A nanobody against the FAD assembly factor SdhE

The target, FAD assembly factor SdhE from Permianibacter: MYENFATMIEQAEKRRLHYQCRRGMLELDVILLPYFEAMADQLDDAGIRRFAALLEEADPDLYTWLMGYGAPENPELLAAVAAIREFTLR

The starting nanobody, numbered sequentially along its chain: EVQLVESGGGLVQAGGSLGLSCSASGLTISSALVGWYRQAPGKQREFVASIFISGGTEYADTVKGRFTISRDNAKNTVYLQMNSLKPEDTAVYYCSSLGAYSGRYWGQGTLVTVSS

Co-folded model of the target and the binder:
Amino acid sequence: MYENFATMIEQAEKRRLHYQCRRGMLELDVILLPYFEAMADQLDDAGIRRFAALLEEADPDLYTWLMGYGAPENPELLAAVAAIREFTLR
Amino acid sequence: EVQLVESGGGLVQAGGSLGLSCSASGLTISSALVGWYRQAPGKQREFVASIFISGGTEYADTVKGRFTISRDNAKNTVYLQMNSLKPEDTAVYYCSSLGAYSGRYWGQGTLVTVSS
Repeated sequence: MYENFATMIEQAEKRRLHYQCRRGMLELDVILLPYFEAMADQLDDAGIRRFAALLEEADPDLYTWLMGYGAPENPELLAAVAAIREFTLR
Repeated sequence: EVQLVESGGGLVQAGGSLGLSCSASGLTISSALVGWYRQAPGKQREFVASIFISGGTEYADTVKGRFTISRDNAKNTVYLQMNSLKPEDTAVYYCSSLGAYSGRYWGQGTLVTVSS
């Protein structure tokens, strides 16, 4: 019972994050959506939290980092950006 | 149906140049992230170059300065110009596209052989 409830909350959280990947900017959508759809069930709790934190950042910052024109100073955001770029380019 | 068709592969002497093309149908390359990958016999496929929707480019360190990716949106085609070729560049070269909602597609590959 408790484990089923926790799984339902986890899946609701992933659905919310999936929706948040749709930035309305095609350049970002082509990077964020395929990454999350492929990796959401493989990321541990820390990975999910880092990704969620990244999605709270402004689109111009996401664009700069994901295109490789700069890097965030926050180590958690840096790790999320690196994981996304590794998936996208590999 | 999405199709990516590579062409331009062949035999070339070390130090030479070769241009590859990737023609797309069933998708619009200006709305996709398109890249070149290569696989040498007995090795895993590796990243070579990509061109983002914005037109920005990324290259593997092993080809940077020698290879140039570009695209022609009117022809729905992506190119890889390969200069200063080395025997180590011998591989099957694959075109790949990534779309936000369509996922990733691969072409059939084109063989490039660089002889010493």

The structures and all effects on binding are a computer model's presumably reasonable estimates, and none was measured.

1. The first mutant combined G56E in CDR2 with A100T in CDR3 and was strongly disfavored by the calculation. Gly56 had only grazed the target's Tyr69, whereas glutamate packed against and hydrogen-bonded to both Tyr63 and Tyr69. Ala100 had rested on the target's Asp29 and Val30, and the branched threonine kept Asp29 but exchanged Val30 for Leu33. The new hydrogen bonds thus brought no net benefit, though neither edit could be blamed individually. The starting sequence remained the working design.

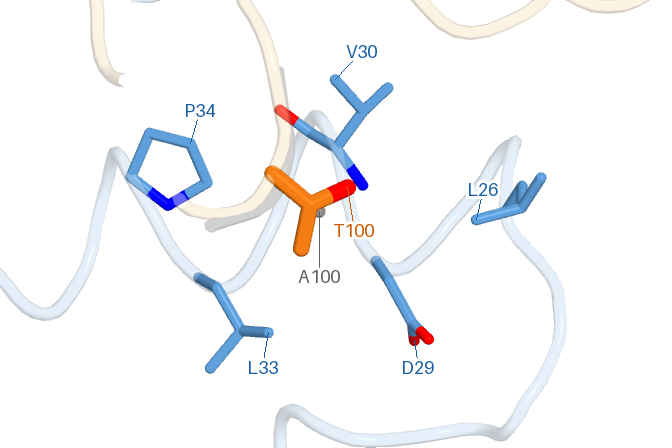
A100T beside the target's Leu26, Asp29, Val30, Leu33 and Pro34, with the old side chain gray, the new one orange and target residues blue. These views use one predicted model apiece and draw its polar contacts as dashes; a bond that most other predictions lack is treated as absent in the text.

2. L98D, in CDR3, was predicted to be very damaging and was dropped. Leu98 had lain against the target's Pro34, and with aspartate the model found no reliable binding arrangement. A proline ring offers a hydrocarbon surface and no hydrogen-bond donor, so a carboxylate there would probably give up water without gaining a partner.

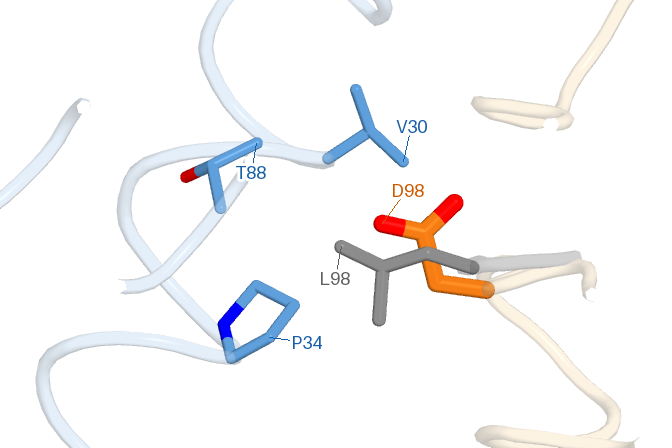
L98D overlaid on the earlier design's pose, near the target's Val30, Pro34 and Thr88.

3. The calculation favored S50V, in CDR2. Ser50 had scarcely reached the target's Leu89, but valine packed against it, joining the nanobody's framework residues Tyr37 and Phe47. Replacing a hydroxyl with nonpolar bulk presumably gave that leucine a better hydrophobic seat, even though the nanobody's Glu58 stopped packing on it. This mutant became the working design.

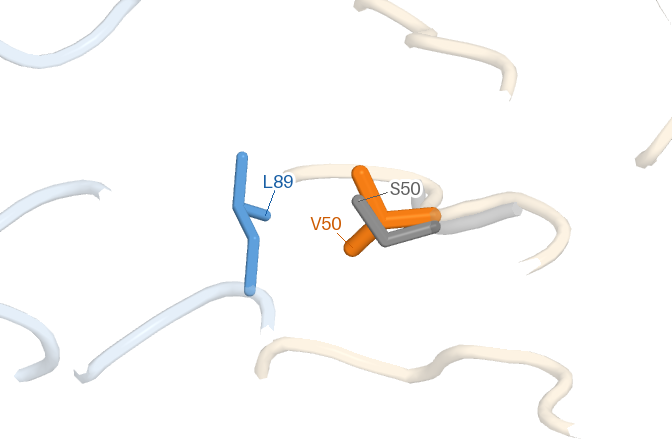
S50V beside the target's Leu89.

4. S31M in CDR1, together with A100W, was predicted to be severely harmful, and neither was kept. Ser31 had been at the fringe of the target's Leu26, while Ala100 sat directly on Asp29 and Val30. The mutant could not be placed with confidence. An indole ring may have been too large for a space occupied by a methyl group, but the methionine could also have contributed.

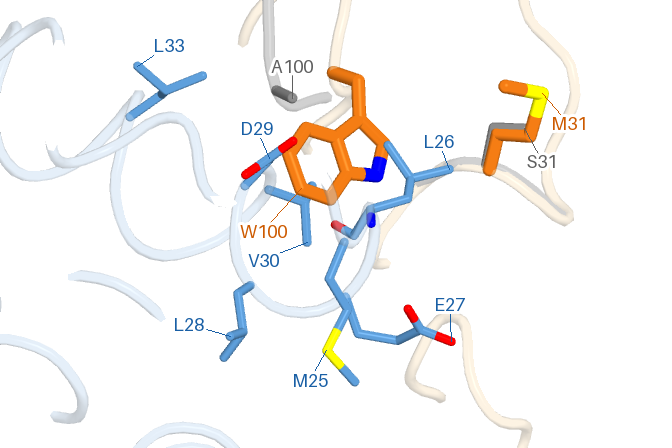
A100W and S31M overlaid on the earlier design's pose, with the target's Met25 through Val30 and Leu33.

5. Pairing V50I with F52R, both in CDR2, was strongly disfavored by the calculation. Isoleucine still packed on the target's Leu89, arginine retained the phenylalanine's contact with Met67, and the backbone of the nanobody's Ser54 gained a hydrogen bond to the target's Glu27. However, Arg52 brought a positive charge close to the target's Arg85. Repulsion was a plausible cause, although the larger residue at 50 was not tested separately. Both edits were discarded.

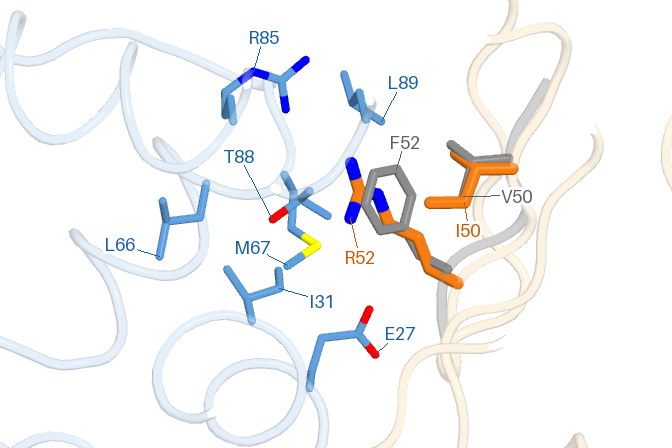
F52R and V50I among the target's Glu27, Ile31, Leu66, Met67, Arg85, Thr88 and Leu89.

6. The CDR1 edit L33D was predicted to be highly damaging and was not retained. The nanobody's Leu33 had made only glancing contact with the target's Val30, Ile31 and Thr88, yet aspartate left the complex without a dependable pose. A charge may have been costly in these largely nonpolar surroundings, or the leucine may have supported the nanobody's own loops.

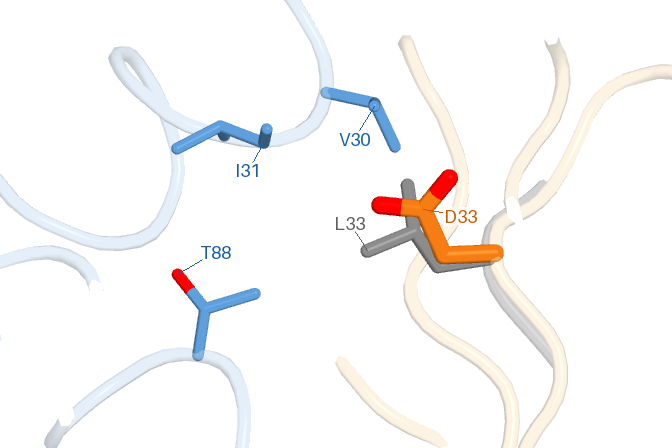
The nanobody's L33D overlaid on the earlier design's pose, near the target's Val30, Ile31 and Thr88.

7. F52K was predicted to do great harm, and the working design kept its phenylalanine. That ring had packed on the target's Met67, and no convincing complex emerged with lysine. Aromatic rings pair well with methionine's polarizable sulfur. Lysine removed this possibility and, like the earlier arginine, probably put a positive charge too near the target's Arg85.

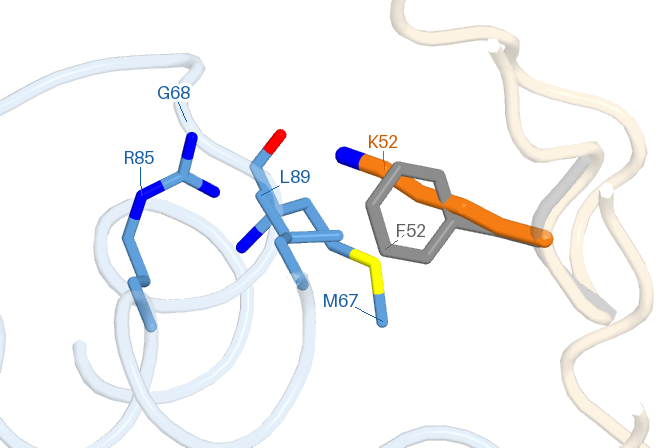
F52K overlaid on the earlier design's pose, with the target's Met67, Gly68, Arg85 and Leu89.

8. Y101E, in CDR3, was predicted to be tolerated, with no clear gain or loss. Tyr101 had packed on the target's Leu33. Glutamate instead formed a salt bridge with the target's Arg22, while also approaching the like-charged Glu37. The attraction may have roughly offset the repulsion and the lost packing. The edit was not adopted.

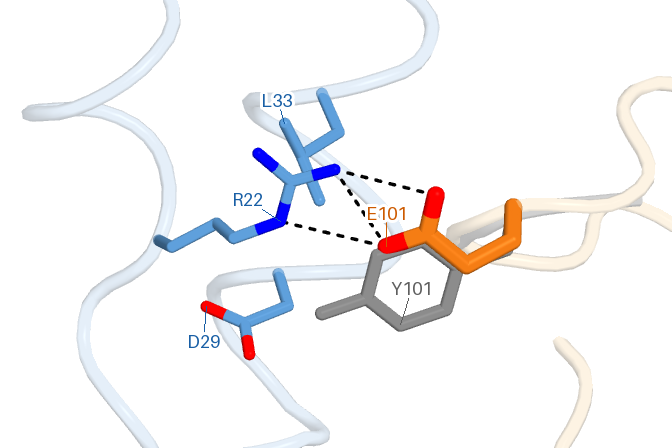
Y101E near the target's Arg22, Asp29 and Leu33.

9. The calculation strongly disfavored G56M combined with L98D. The slight contact of Gly56 with the target's Tyr69 and the packing of Leu98 on Pro34 gave way to a complex that could not be modelled reliably. L98D alone had done the same in mutant 2, so little was learned about methionine except that it provided no rescue. The working design was unchanged.

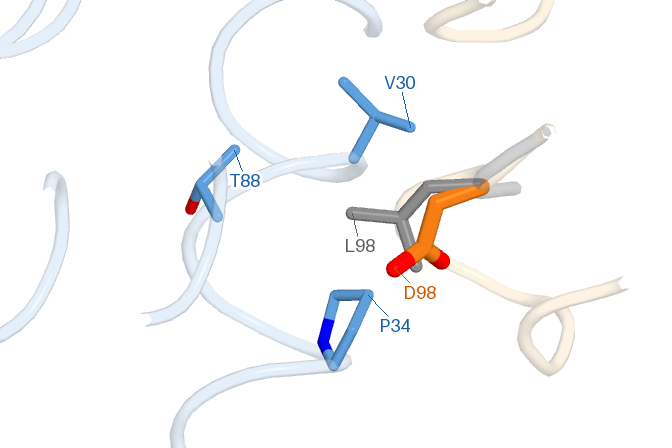
L98D overlaid on the earlier design's pose, with the target's Val30, Pro34 and Thr88.

10. Two CDR3 edits, G99D and Y101M, were together predicted to be harmful, though less so than the earlier setbacks. Aspartate at 99, like glycine, only skimmed the target's Val30 and Pro34. Methionine at 101 lost the tyrosine's packing on the target's Leu33 and found no lasting partner. Unlike glutamate in mutant 8, it offered nothing in exchange, which may explain the decline, although the new charge at 99 could have shared in it. Neither edit went forward.

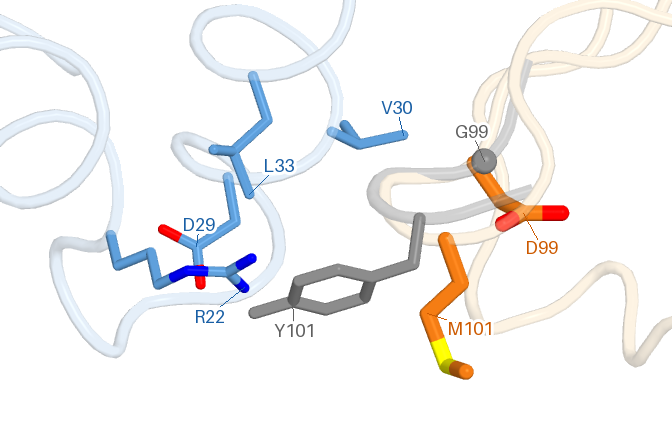
G99D and Y101M with the target's Arg22, Asp29, Val30 and Leu33.

11. For I53Y, in CDR2, the prediction was severe damage, and isoleucine stayed. Ile53 had fitted against the target's Leu26, Glu27 and Val30, which lie on neighboring turns of a helix. With tyrosine the binding pose became uncertain, suggesting that a long, flat ring suited this surface less well than a compact aliphatic group.

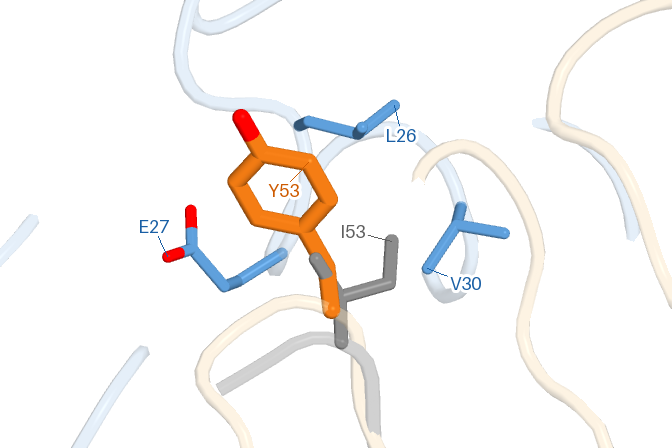
I53Y with the target's Leu26, Glu27 and Val30.

12. L33G with F52Y was heavily disfavored by the calculation and was set aside. The nanobody's Leu33 had lightly touched the target's Val30, Ile31 and Thr88, and Phe52 had lain on Met67, but the mutant had no trustworthy pose. Glycine removed a whole side chain, whereas tyrosine only added a hydroxyl. Given mutant 6, loss of the leucine was the likelier cause, though this pair could not prove it.

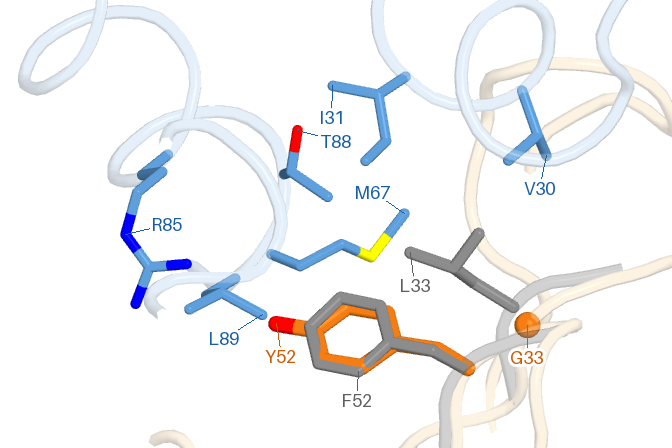
The nanobody's F52Y and L33G overlaid on the earlier design's pose, among the target's Val30, Ile31, Met67, Arg85, Thr88 and Leu89.

13. I53M and A100S were jointly predicted to be very damaging, and both were dropped. Methionine preserved the isoleucine's packing on the target's Leu26, Glu27 and Val30. Serine preserved the alanine's packing on Asp29 and Val30 and added a hydrogen bond to the Val30 backbone. These contacts did not explain the outcome, although methionine's flexibility or partial burial of the hydroxyl could have carried a cost.

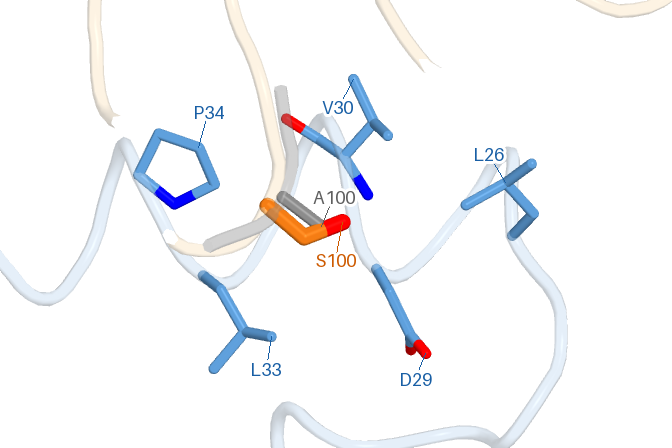
A100S beside the target's Leu26, Asp29, Val30, Leu33 and Pro34.

14. F52Y together with I53V was predicted to be advantageous. Tyrosine kept the phenylalanine's contact with the target's Met67 and also packed on Ile31. Valine, one carbon smaller than isoleucine but likewise branched at the beta carbon, still met Leu26, Glu27 and Val30. The smaller residue may have let its aromatic neighbor settle closer, but the credit could not be divided. Both edits joined S50V in the working design.

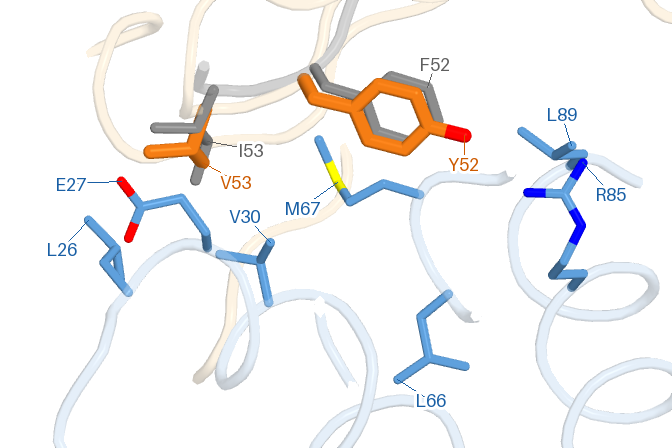
I53V and F52Y with the target's Leu26, Glu27, Val30, Leu66, Met67, Arg85 and Leu89.

15. G99T was predicted to be harmless but offered no advantage, so glycine was retained. Both residues merely brushed the target's Val30 and Pro34. The position apparently had room for a small side chain without putting it to use.

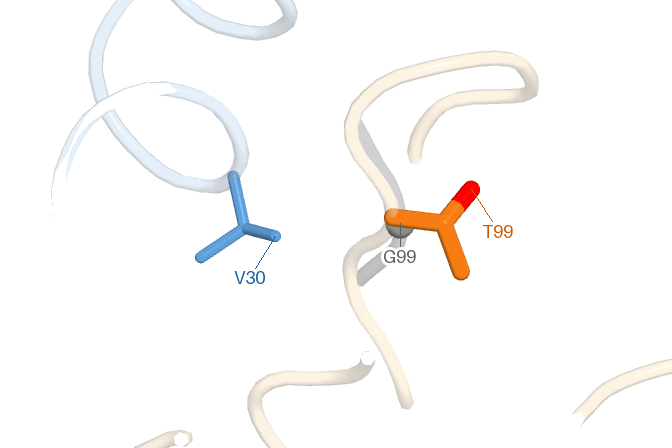
G99T near the target's Val30.

16. The calculation came out strongly against V53Y, and valine stayed in place. Tyrosine still packed on the target's Leu26 and Glu27 but lost Val30, and the nanobody's adjacent Tyr52 lost its contact with the target's Ile31. The bulky ring seemed to disturb the fit of the loop beyond its own position, in keeping with mutant 11.

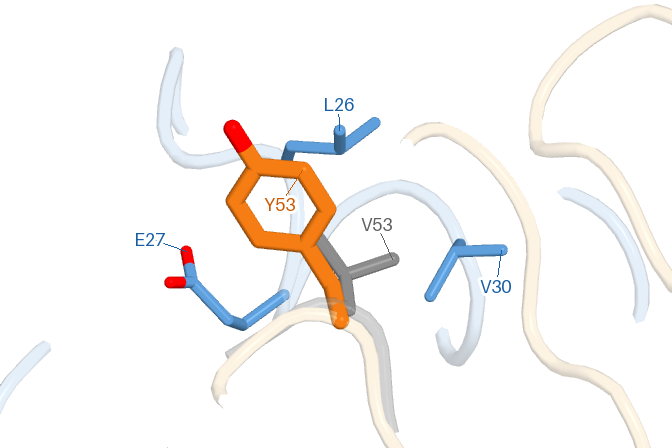
V53Y beside the target's Leu26, Glu27 and Val30.

17. S31D was predicted to be neutral and was not carried forward. Serine had been only marginally in touch with the target's Leu26 and Val30, whereas aspartate packed on Leu26. Its carboxylate could presumably remain in water at this edge of the interface, costing little and adding little.

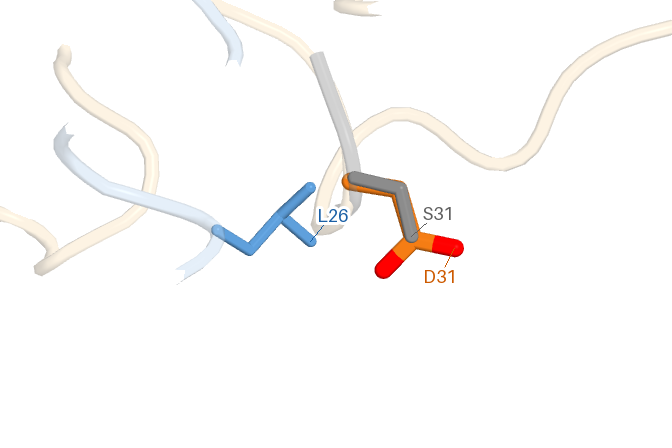
S31D beside the target's Leu26.

18. Y52F combined with E58I, also in CDR2, was predicted to be very harmful, and neither was accepted. Tyr52 had packed on the target's Ile31 and Met67, and Glu58 had formed a salt bridge with Arg85. The model could not settle on a pose for the mutant. Because phenylalanine had served in earlier designs, replacing the arginine's charged partner with a hydrocarbon was the more likely cause, although that edit was never made alone.

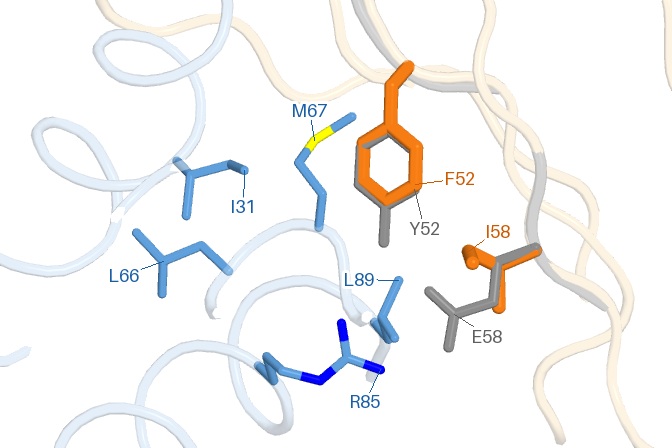
Y52F and E58I overlaid on the earlier design's pose, with the target's Ile31, Leu66, Met67, Arg85 and Leu89.

The best design overall was mutant 14, which carried S50V, F52Y and I53V. It had a confidently modelled interface and was strongly favored by the calculation over the starting nanobody.

Its sequence: EVQLVESGGGLVQAGGSLGLSCSASGLTISSALVGWYRQAPGKQREFVAVIYVSGGTEYADTVKGRFTISRDNAKNTVYLQMNSLKPEDTAVYYCSSLGAYSGRYWGQGTLVTVSS

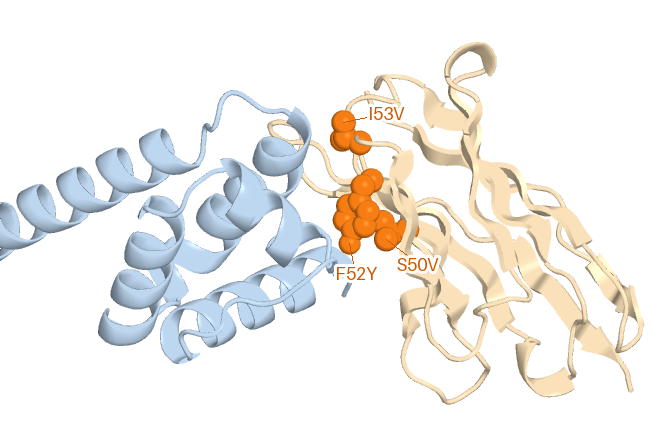
The whole final complex, with the target pale blue, the nanobody pale orange and the side chains that differ from the start as orange spheres.

For this target, the predictions favored closely fitted, mostly nonpolar side chains. The target's Leu89 was best served by valine at nanobody position 50, alongside Tyr37 and Phe47. Its Ile31 and Met67 suited an aromatic ring at 52, and its Leu26, Glu27 and Val30 a compact, branched residue at 53, with tyrosine and valine the best pair tried. In CDR3, the preferred design kept Leu98 on the target's Pro34 and the small Ala100 on Asp29 and Val30, though every replacement at 100 came with a second edit. The nanobody's Leu33 also appeared worth keeping despite its light contact.

Polar contacts completed the modelled interface. The nanobody's Glu58 paired with Arg85, Ser54 hydrogen-bonded to Tyr63, and Tyr37 and Arg104 bonded to the backbone at the target's C-terminal end, from Phe87 to Arg90. Nanobody positions 31, 99 and 101 tolerated aspartate, threonine and glutamate, respectively, without benefit.

The predictions argued against a positive charge at nanobody position 52, aspartate at 33 or 98, tyrosine at 53 and, less certainly, loss of the acid at 58. They favored small refinements of existing packing, while an added hydrogen bond or salt bridge was no assurance of a better design.